A helical minibinder for a putative bacterial 3-methyladenine DNA glycosylase

The starting design is a 64-residue minibinder that lays two helices against a putative bacterial 3-methyladenine DNA glycosylase, with the second helix supplying much of the contact. All structures and binding effects described here are computed rather than measured.

Target: MGRVLTKKFFDRSTIKVSKELLGKFLVRKDGRKTISATITEVEAYVGQRDLASHASRGKTERTKVMFGKPGQWYVYLIYGMYCCLNIVTEREEYPAAILIRGVEGISGPGRVCKYFKINKKLNEKQANKKTGLWIEDRGIKINPVRGKTSKTSAAPPARASNEVNPRSIKRGKRVGVDYAGAWKHKLWRFYL

Starting design: NMTLAEIAAYSAKERREIRAFYMGKYNALKAQGGSEKELARVLDNMRSSFRNDEVEVEDMVDAR

Co-folded model of the target and the binder:
């Protein structure tokens, strides 16, 4: 049984939470049906100075959730029809969030929302079982992003035959943020 | 292989701009009679920005 991620988990550095969300499970319960999938691609939007963030335009009715308590969902429409699912991070009044762009087998934030039957009614709701949309830690190990190859003389030998080869975090530029000036170049998209 | 500049969350210019932004908010709030608690929260938010930068640098440079 997986461990539900709570407000405390999301009340940390957005970049750190972004990397740690990879390999966690997005879980949706809608009525009696429960579906889940491994989170495989996310994007970080950090602070009011991030020109790619909705928060760069200030605190509005749309963006106020980003300035609120960590662990809330931020759901909005693009093109009038596709939902994008974000989870709010960091302390109140510091606007930050993580966009869920992909889960195993499904790429694209709109497609993720369609698969999980996510709509704007979930906006501003806490990520928990009561809401019916939450994130679980199910023990999937993911290798962190490194700037250098990290090898130690204590790394060998390989573990026993039941050892799993963990996937590694890759990083790149965020998608669709050409309007963000120099901020379009931040490597704040993390994926498996 | 990423360089030190590539792993930092912010350039030196960006760090100066972030600091100026939050110091501007701090000074405006102080002029409006903001409490010490409210002023401290503005500074804490500035530190949150730099905390994200520190996490990136620590993860990429200090692998030992």
């Amino acid at each position: 049984m997986g461990r539900v991620l709570t407000k405390k988990f999301f009340d940390r550095s957005t970049i750190k939470v972004s990397k740690e969300l990879l390999g966690k499970f997005l879980v949706r319960k809608d009525g009696r049906k429960t579906i889940s999938a491994t989170i495989t691609e996310v994007e970080a939007y950090v602070g009011q100075r991030d020109l790619a963030s909705h928060a760069s335009r200030g605190k509005t009715e749309r963006t106020k959730v980003m300035f609120g308590k960590p662990g809330q969902w931020y759901v909005y429409l693009i093109y009038g029809m596709y939902c994008c699912l974000n989870i709010v991070t960091e302390r109140e009044e510091y606007p930050a969030a993580i966009l869920i762009r992909g889960v195993e087998g499904i790429s694209g934030p709109g497609r993720v929302c369609k698969y999980f039957k996510i709509n704007k009614k979930l906006n501003e709701k806490q990520a928990n079982k009561k809401t019916g949309l939450w994130i679980e830690d199910r023990g999937i190990k993911i290798n962190p992003v490194r700037g250098k190859t990290s090898k130690t003389s204590a790394a060998p030998p390989a573990r026993a035959s039941n050892e799993v080869n963990p996937r590694s975090i890759k990083r790149g530029k965020r998608v669709g943020v050409d309007y963000a000036g120099a901020w379009k170049h931040k490597l704040w998209r993390f994926y498996l | 292989n990423m360089t030190l500049a590539e792993i930092a969350a912010y350039s030196a210019k960006e760090r100066r701009e972030i600091r100026a932004f939050y110091m501007g908010k701090y000074n405006a709030l102080k002029a409006q009679g903001g409490s010490e608690k409210e002023l401290a929260r503005v500074l804490d938010n500035m530190r949150s920005s730099f905390r994200n930068d520190e996490v990136e640098v620590e993860d990429m440079v200090d692998a030992r």

On the binder's first helix, Tyr10 and Glu14 lie near the target's Trp183, while Glu17, Ile18 and Phe21 gather around its Arg49. On the second, Asn45, Ser48 and Ser49 cover target Tyr94, Asn52 sits against target Ser13 and Ile15, and Glu56 pairs with target Lys19 and Arg171. Each candidate alters the working design, the best binder so far.

The first candidate, F21N, replaces a ring resting on target Gln48 and Arg49. The result is a predicted loss. The binder can no longer be placed reliably, perhaps because a small amide cannot cover those long side chains.

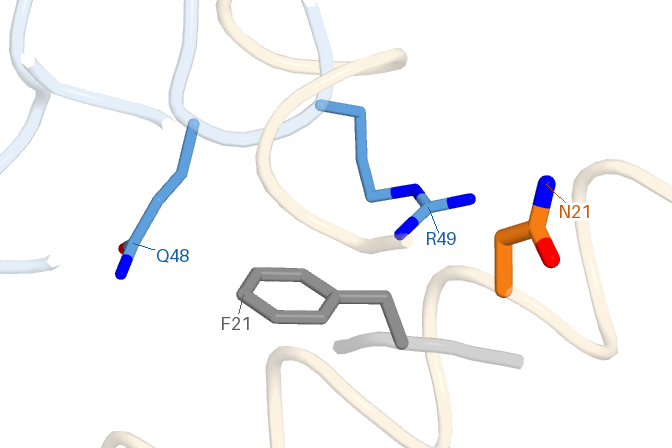
F21N is overlaid on the earlier pose, with the old side chain gray, the new one orange and target Gln48 and Arg49 blue. Here and below, any dashes link polar atoms that lie close in one sampled model; a bond that most other predictions lack is treated as absent in the text.

N45K changes an asparagine that hydrogen-bonds to the backbone of target Glu93 and leans on Tyr94. It is computed to be unfavorable, and no trustworthy pose emerges. Lysine is probably too long to reproduce that close backbone contact.

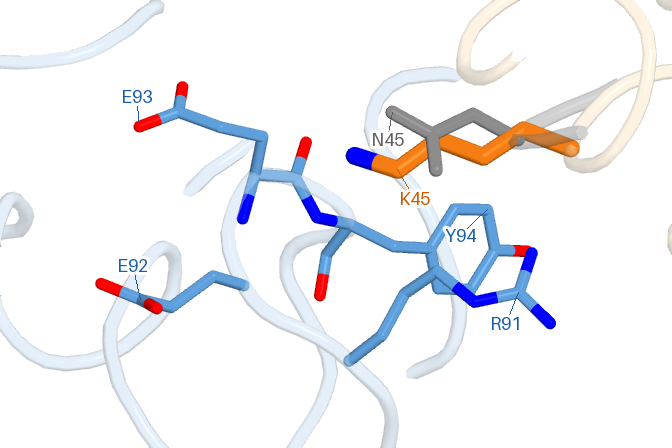
N45K is overlaid on the earlier pose beside target Arg91 through Tyr94.

D44N+N45T alters the same asparagine along with Asp44, which lies against target Arg91 and bonds to it through the binder's backbone. The pair gives a predicted loss, again with uncertain placement. Losing Asn45 is a plausible cause, though the two effects cannot be separated.

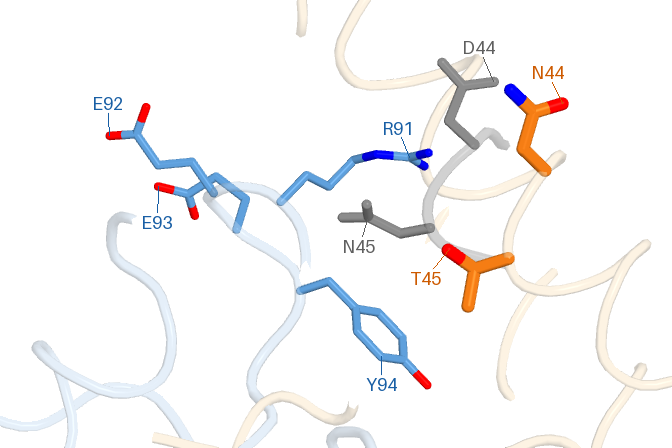
D44N+N45T is overlaid on the earlier pose beside target Arg91 through Tyr94.

E14Q neutralizes a glutamate that touches target Trp183 and forms a salt bridge with Lys186. A large predicted gain follows, and this becomes the working design. The pose shifts: binder Gln14 and Tyr10 both hydrogen-bond to Lys186, Tyr10 leaves target Trp183 and Trp188, and binder Val55 reaches target Ile15. The benefit may come from this resettling more than from any single bond.

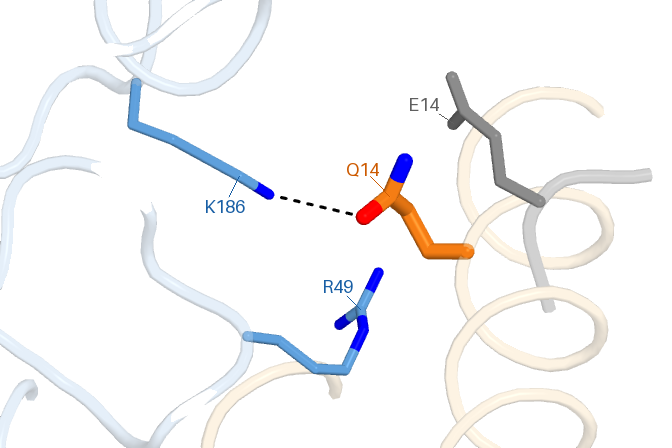
E14Q is shown with target Arg49 and Lys186, the old binder overlaid on the new pose.

In R41T+V55D, the outgoing arginine rests on target Glu93 and the valine on target Ile15. The combination is computed to be favorable and is carried forward. Both contacts survive, and Asp55 adds a hydrogen bond to target Ser13. A carboxylate may also suit the nearby target Lys16 and Lys19, but this candidate alone cannot assign the credit.

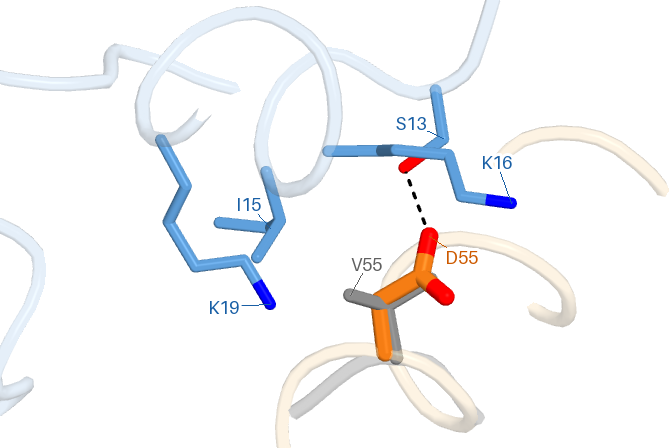
V55D is shown with target Ser13, Ile15, Lys16 and Lys19.

M60L exchanges a methionine that only grazes target Arg171. This brings a predicted loss. Leucine is just as marginal, while binder Asn52 loses its packing against target Ile15 and binder Glu56 leaves target Lys186, so the effect may be indirect.

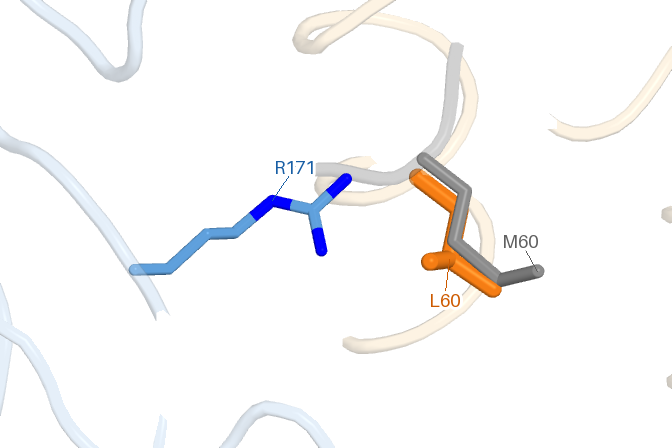
M60L is shown beside target Arg171.

D59V removes an aspartate that lies against target Lys19 and Arg171 and forms a salt bridge with the lysine. Predicted binding is essentially unchanged, so Asp59 stays. Valine touches both residues and adds target Val145 and Phe190, apparently trading a charge pair for hydrophobic contact of similar worth.

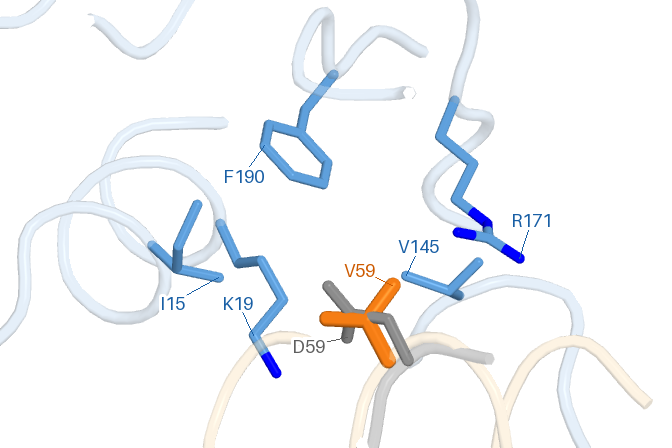
D59V is shown with target Ile15, Lys19, Val145, Arg171 and Phe190.

F21L+A63L replaces the ring on target Arg49 and an alanine that skims target Val145 through Lys148 and Arg171. The predicted loss is large. Leu21 still touches Arg49 and Leu63 settles on Arg171, so the contacts offer no clear explanation.

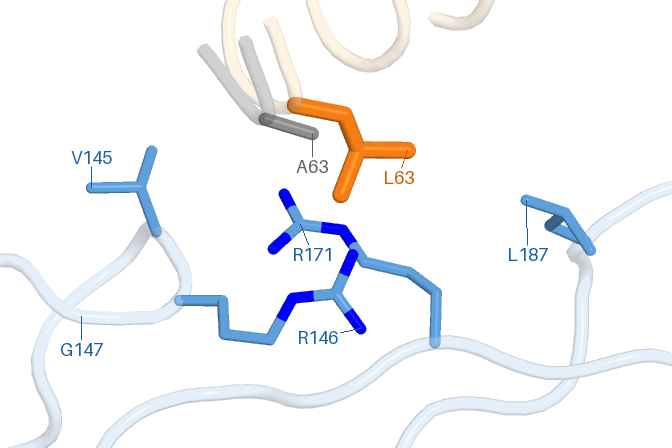
A63L is shown with target Val145, Arg146, Gly147, Arg171 and Leu187.

Y10R swaps out the tyrosine that hydrogen-bonds to target Lys186. It is computed to be strongly unfavorable. Arginine puts a positive charge beside that lysine, probably turning an attraction into a repulsion.

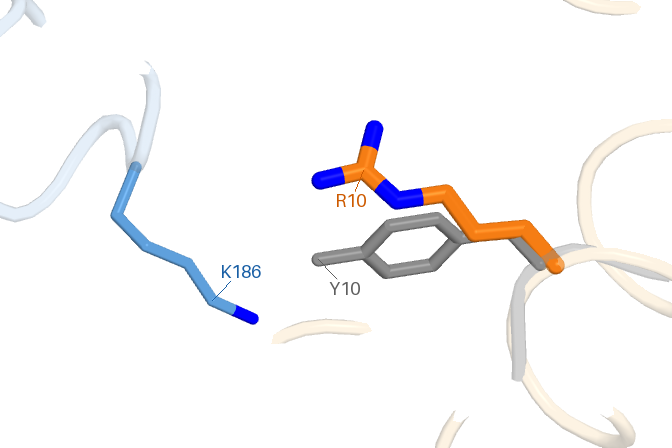
Y10R is shown beside target Lys186.

F21L now comes alone, changing only the ring that lies on target Arg49. It produces a large predicted loss, enough to account for the earlier pair without blaming Leu63. Leucine keeps contact with Arg49, but a branched side chain presumably covers arginine less well than a flat aromatic face does.

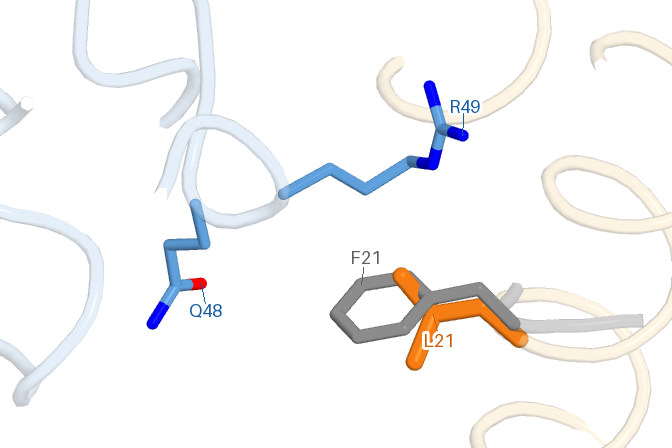
F21L is shown with target Gln48 and Arg49.

N52L+D62E changes two polar residues. Asn52 hydrogen-bonds to target Ser13, Glu90 and the backbone of Thr14 and Ile15, while Asp62 shares a main-chain hydrogen bond with target Gly147. The candidate is computed to be highly unfavorable. The binder adopts a different pose, with Leu52 on target Ile78 and Tyr82 and Glu62 lacking a lasting partner. Leucine's inability to sustain the amide's network is the likelier cause, although it is not tested alone.

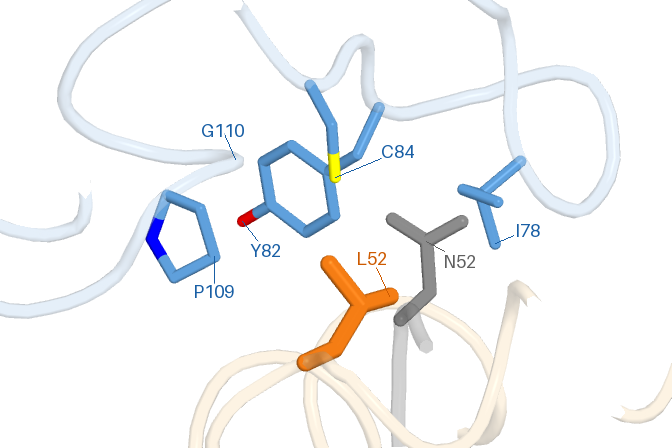
N52L is shown with target Ile78, Tyr82 and Cys84, the old binder overlaid on the new pose.

D53L replaces an aspartate that makes no persistent contact with the target. The outcome is a predicted gain, and the substitution joins the working design. Leucine has no lasting partner either. Elsewhere, binder Phe21 regains target Gln48, while Gln14 loses its hydrogen bond to target Lys186. Leucine may stabilize the helix or its packing within the binder, but the contacts do not settle this.

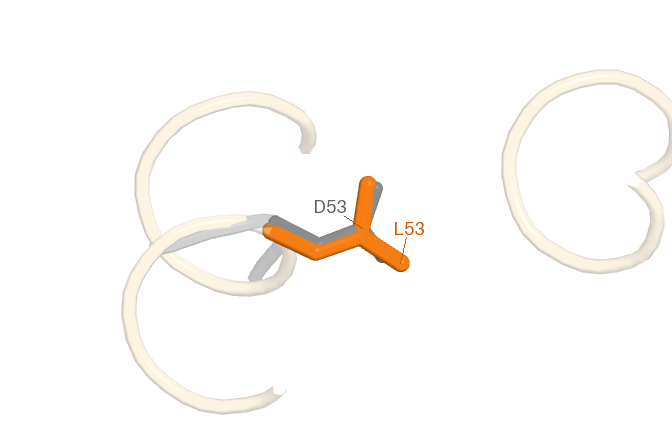
D53L is shown with no target residue close enough to draw.

F21Y adds a hydroxyl to the ring now lying on target Gln48 and Arg49. The prediction hardly moves, and phenylalanine is retained. Tyrosine gives up Gln48 but stays on Arg49. Set beside asparagine and leucine, it suggests that the aromatic ring is what matters here.

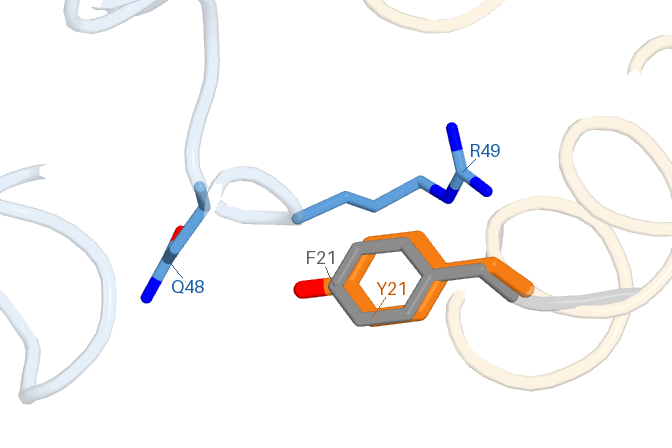
F21Y is shown with target Gln48 and Arg49.

R51E reverses the charge of a residue that just brushes target Ser13. The computed effect is neutral, and the substitution is not kept. Glutamate is equally peripheral, which probably explains why either charge serves.

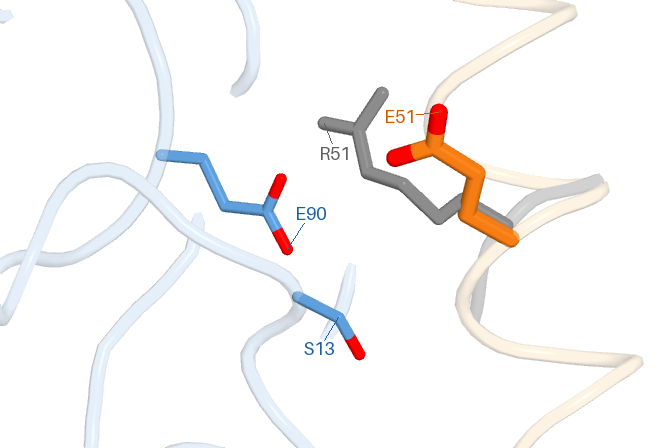
R51E is shown with target Ser13 and Glu90.

Q14F+D55P replaces a glutamine now only lightly touching target Arg49 and Lys186, and an aspartate that bonds to target Ser13 and rests on Ile15 and Lys16. Together they yield a predicted loss. Phe14 meets target Ala182, Trp183 and Lys186, but binder Tyr10 loses its hydrogen bond, and Pro55 retains only Ile15. The lost bonds, or the strain of proline within a helix, may outweigh the new packing.

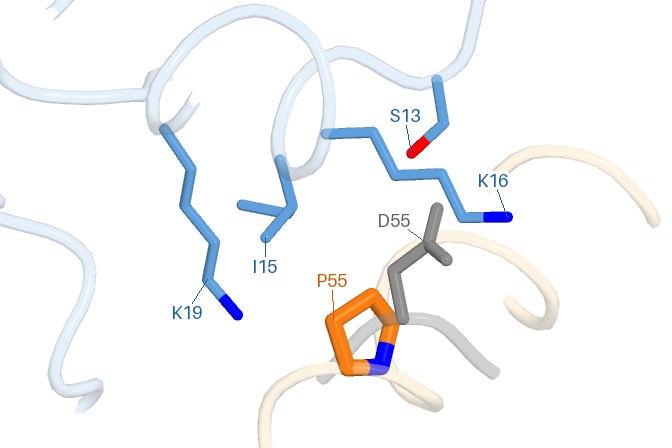
D55P is shown with target Ser13, Ile15, Lys16 and Lys19.

T41R restores the original arginine in place of a threonine that touches target Glu93 and bonds through its backbone to target Arg91. Predicted binding stays level, and Thr41 remains. Arginine keeps the Glu93 contact. This indifference suggests that Asp55 supplies the gain from R41T+V55D, although the binder has since acquired Leu53.

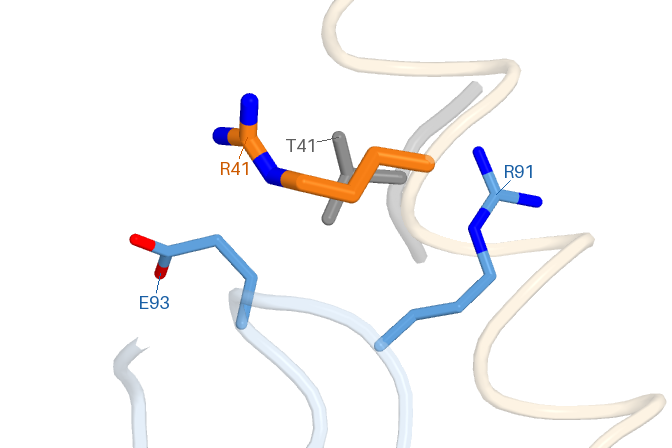
T41R is shown with target Arg91 and Glu93.

The best design overall is E14Q+R41T+D53L+V55D, a large predicted gain over the start, with a confidently modelled interface.

Final design: NMTLAEIAAYSAKQRREIRAFYMGKYNALKAQGGSEKELATVLDNMRSSFRNLEDEVEDMVDAR

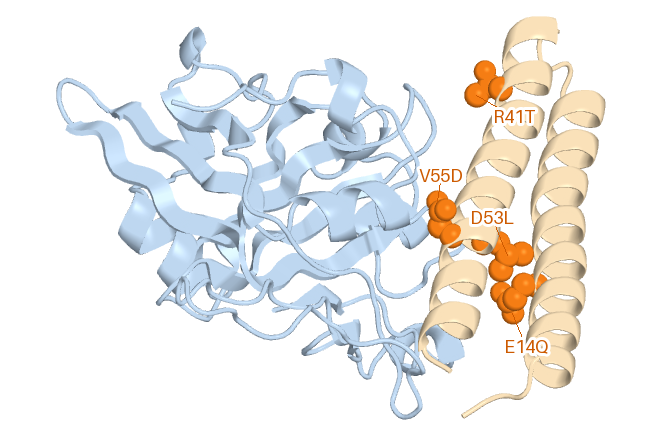
The final complex is shown with the target pale blue, the binder pale orange and the side chains that differ from the start as orange spheres.

On the binder's first helix, the predictions favor an aromatic ring at position 21 against target Arg49, a tyrosine at 10 to hydrogen-bond with target Lys186, and glutamine over glutamate at 14. On the second, they favor short polar side chains: Asn45 against the target's Glu93 backbone and Tyr94 and, on evidence from paired substitutions, Asn52 and Asp55 around target Ser13 and Ile15. Leucine is preferred to aspartate at 53, away from direct contact, while positions 41, 51 and 59 tolerate the alternatives tried. The predictions argue against a positive charge at 10, a small polar or branched residue at 21, leucine in place of Met60 and, less certainly, a hydrophobic residue at 52 or proline at 55.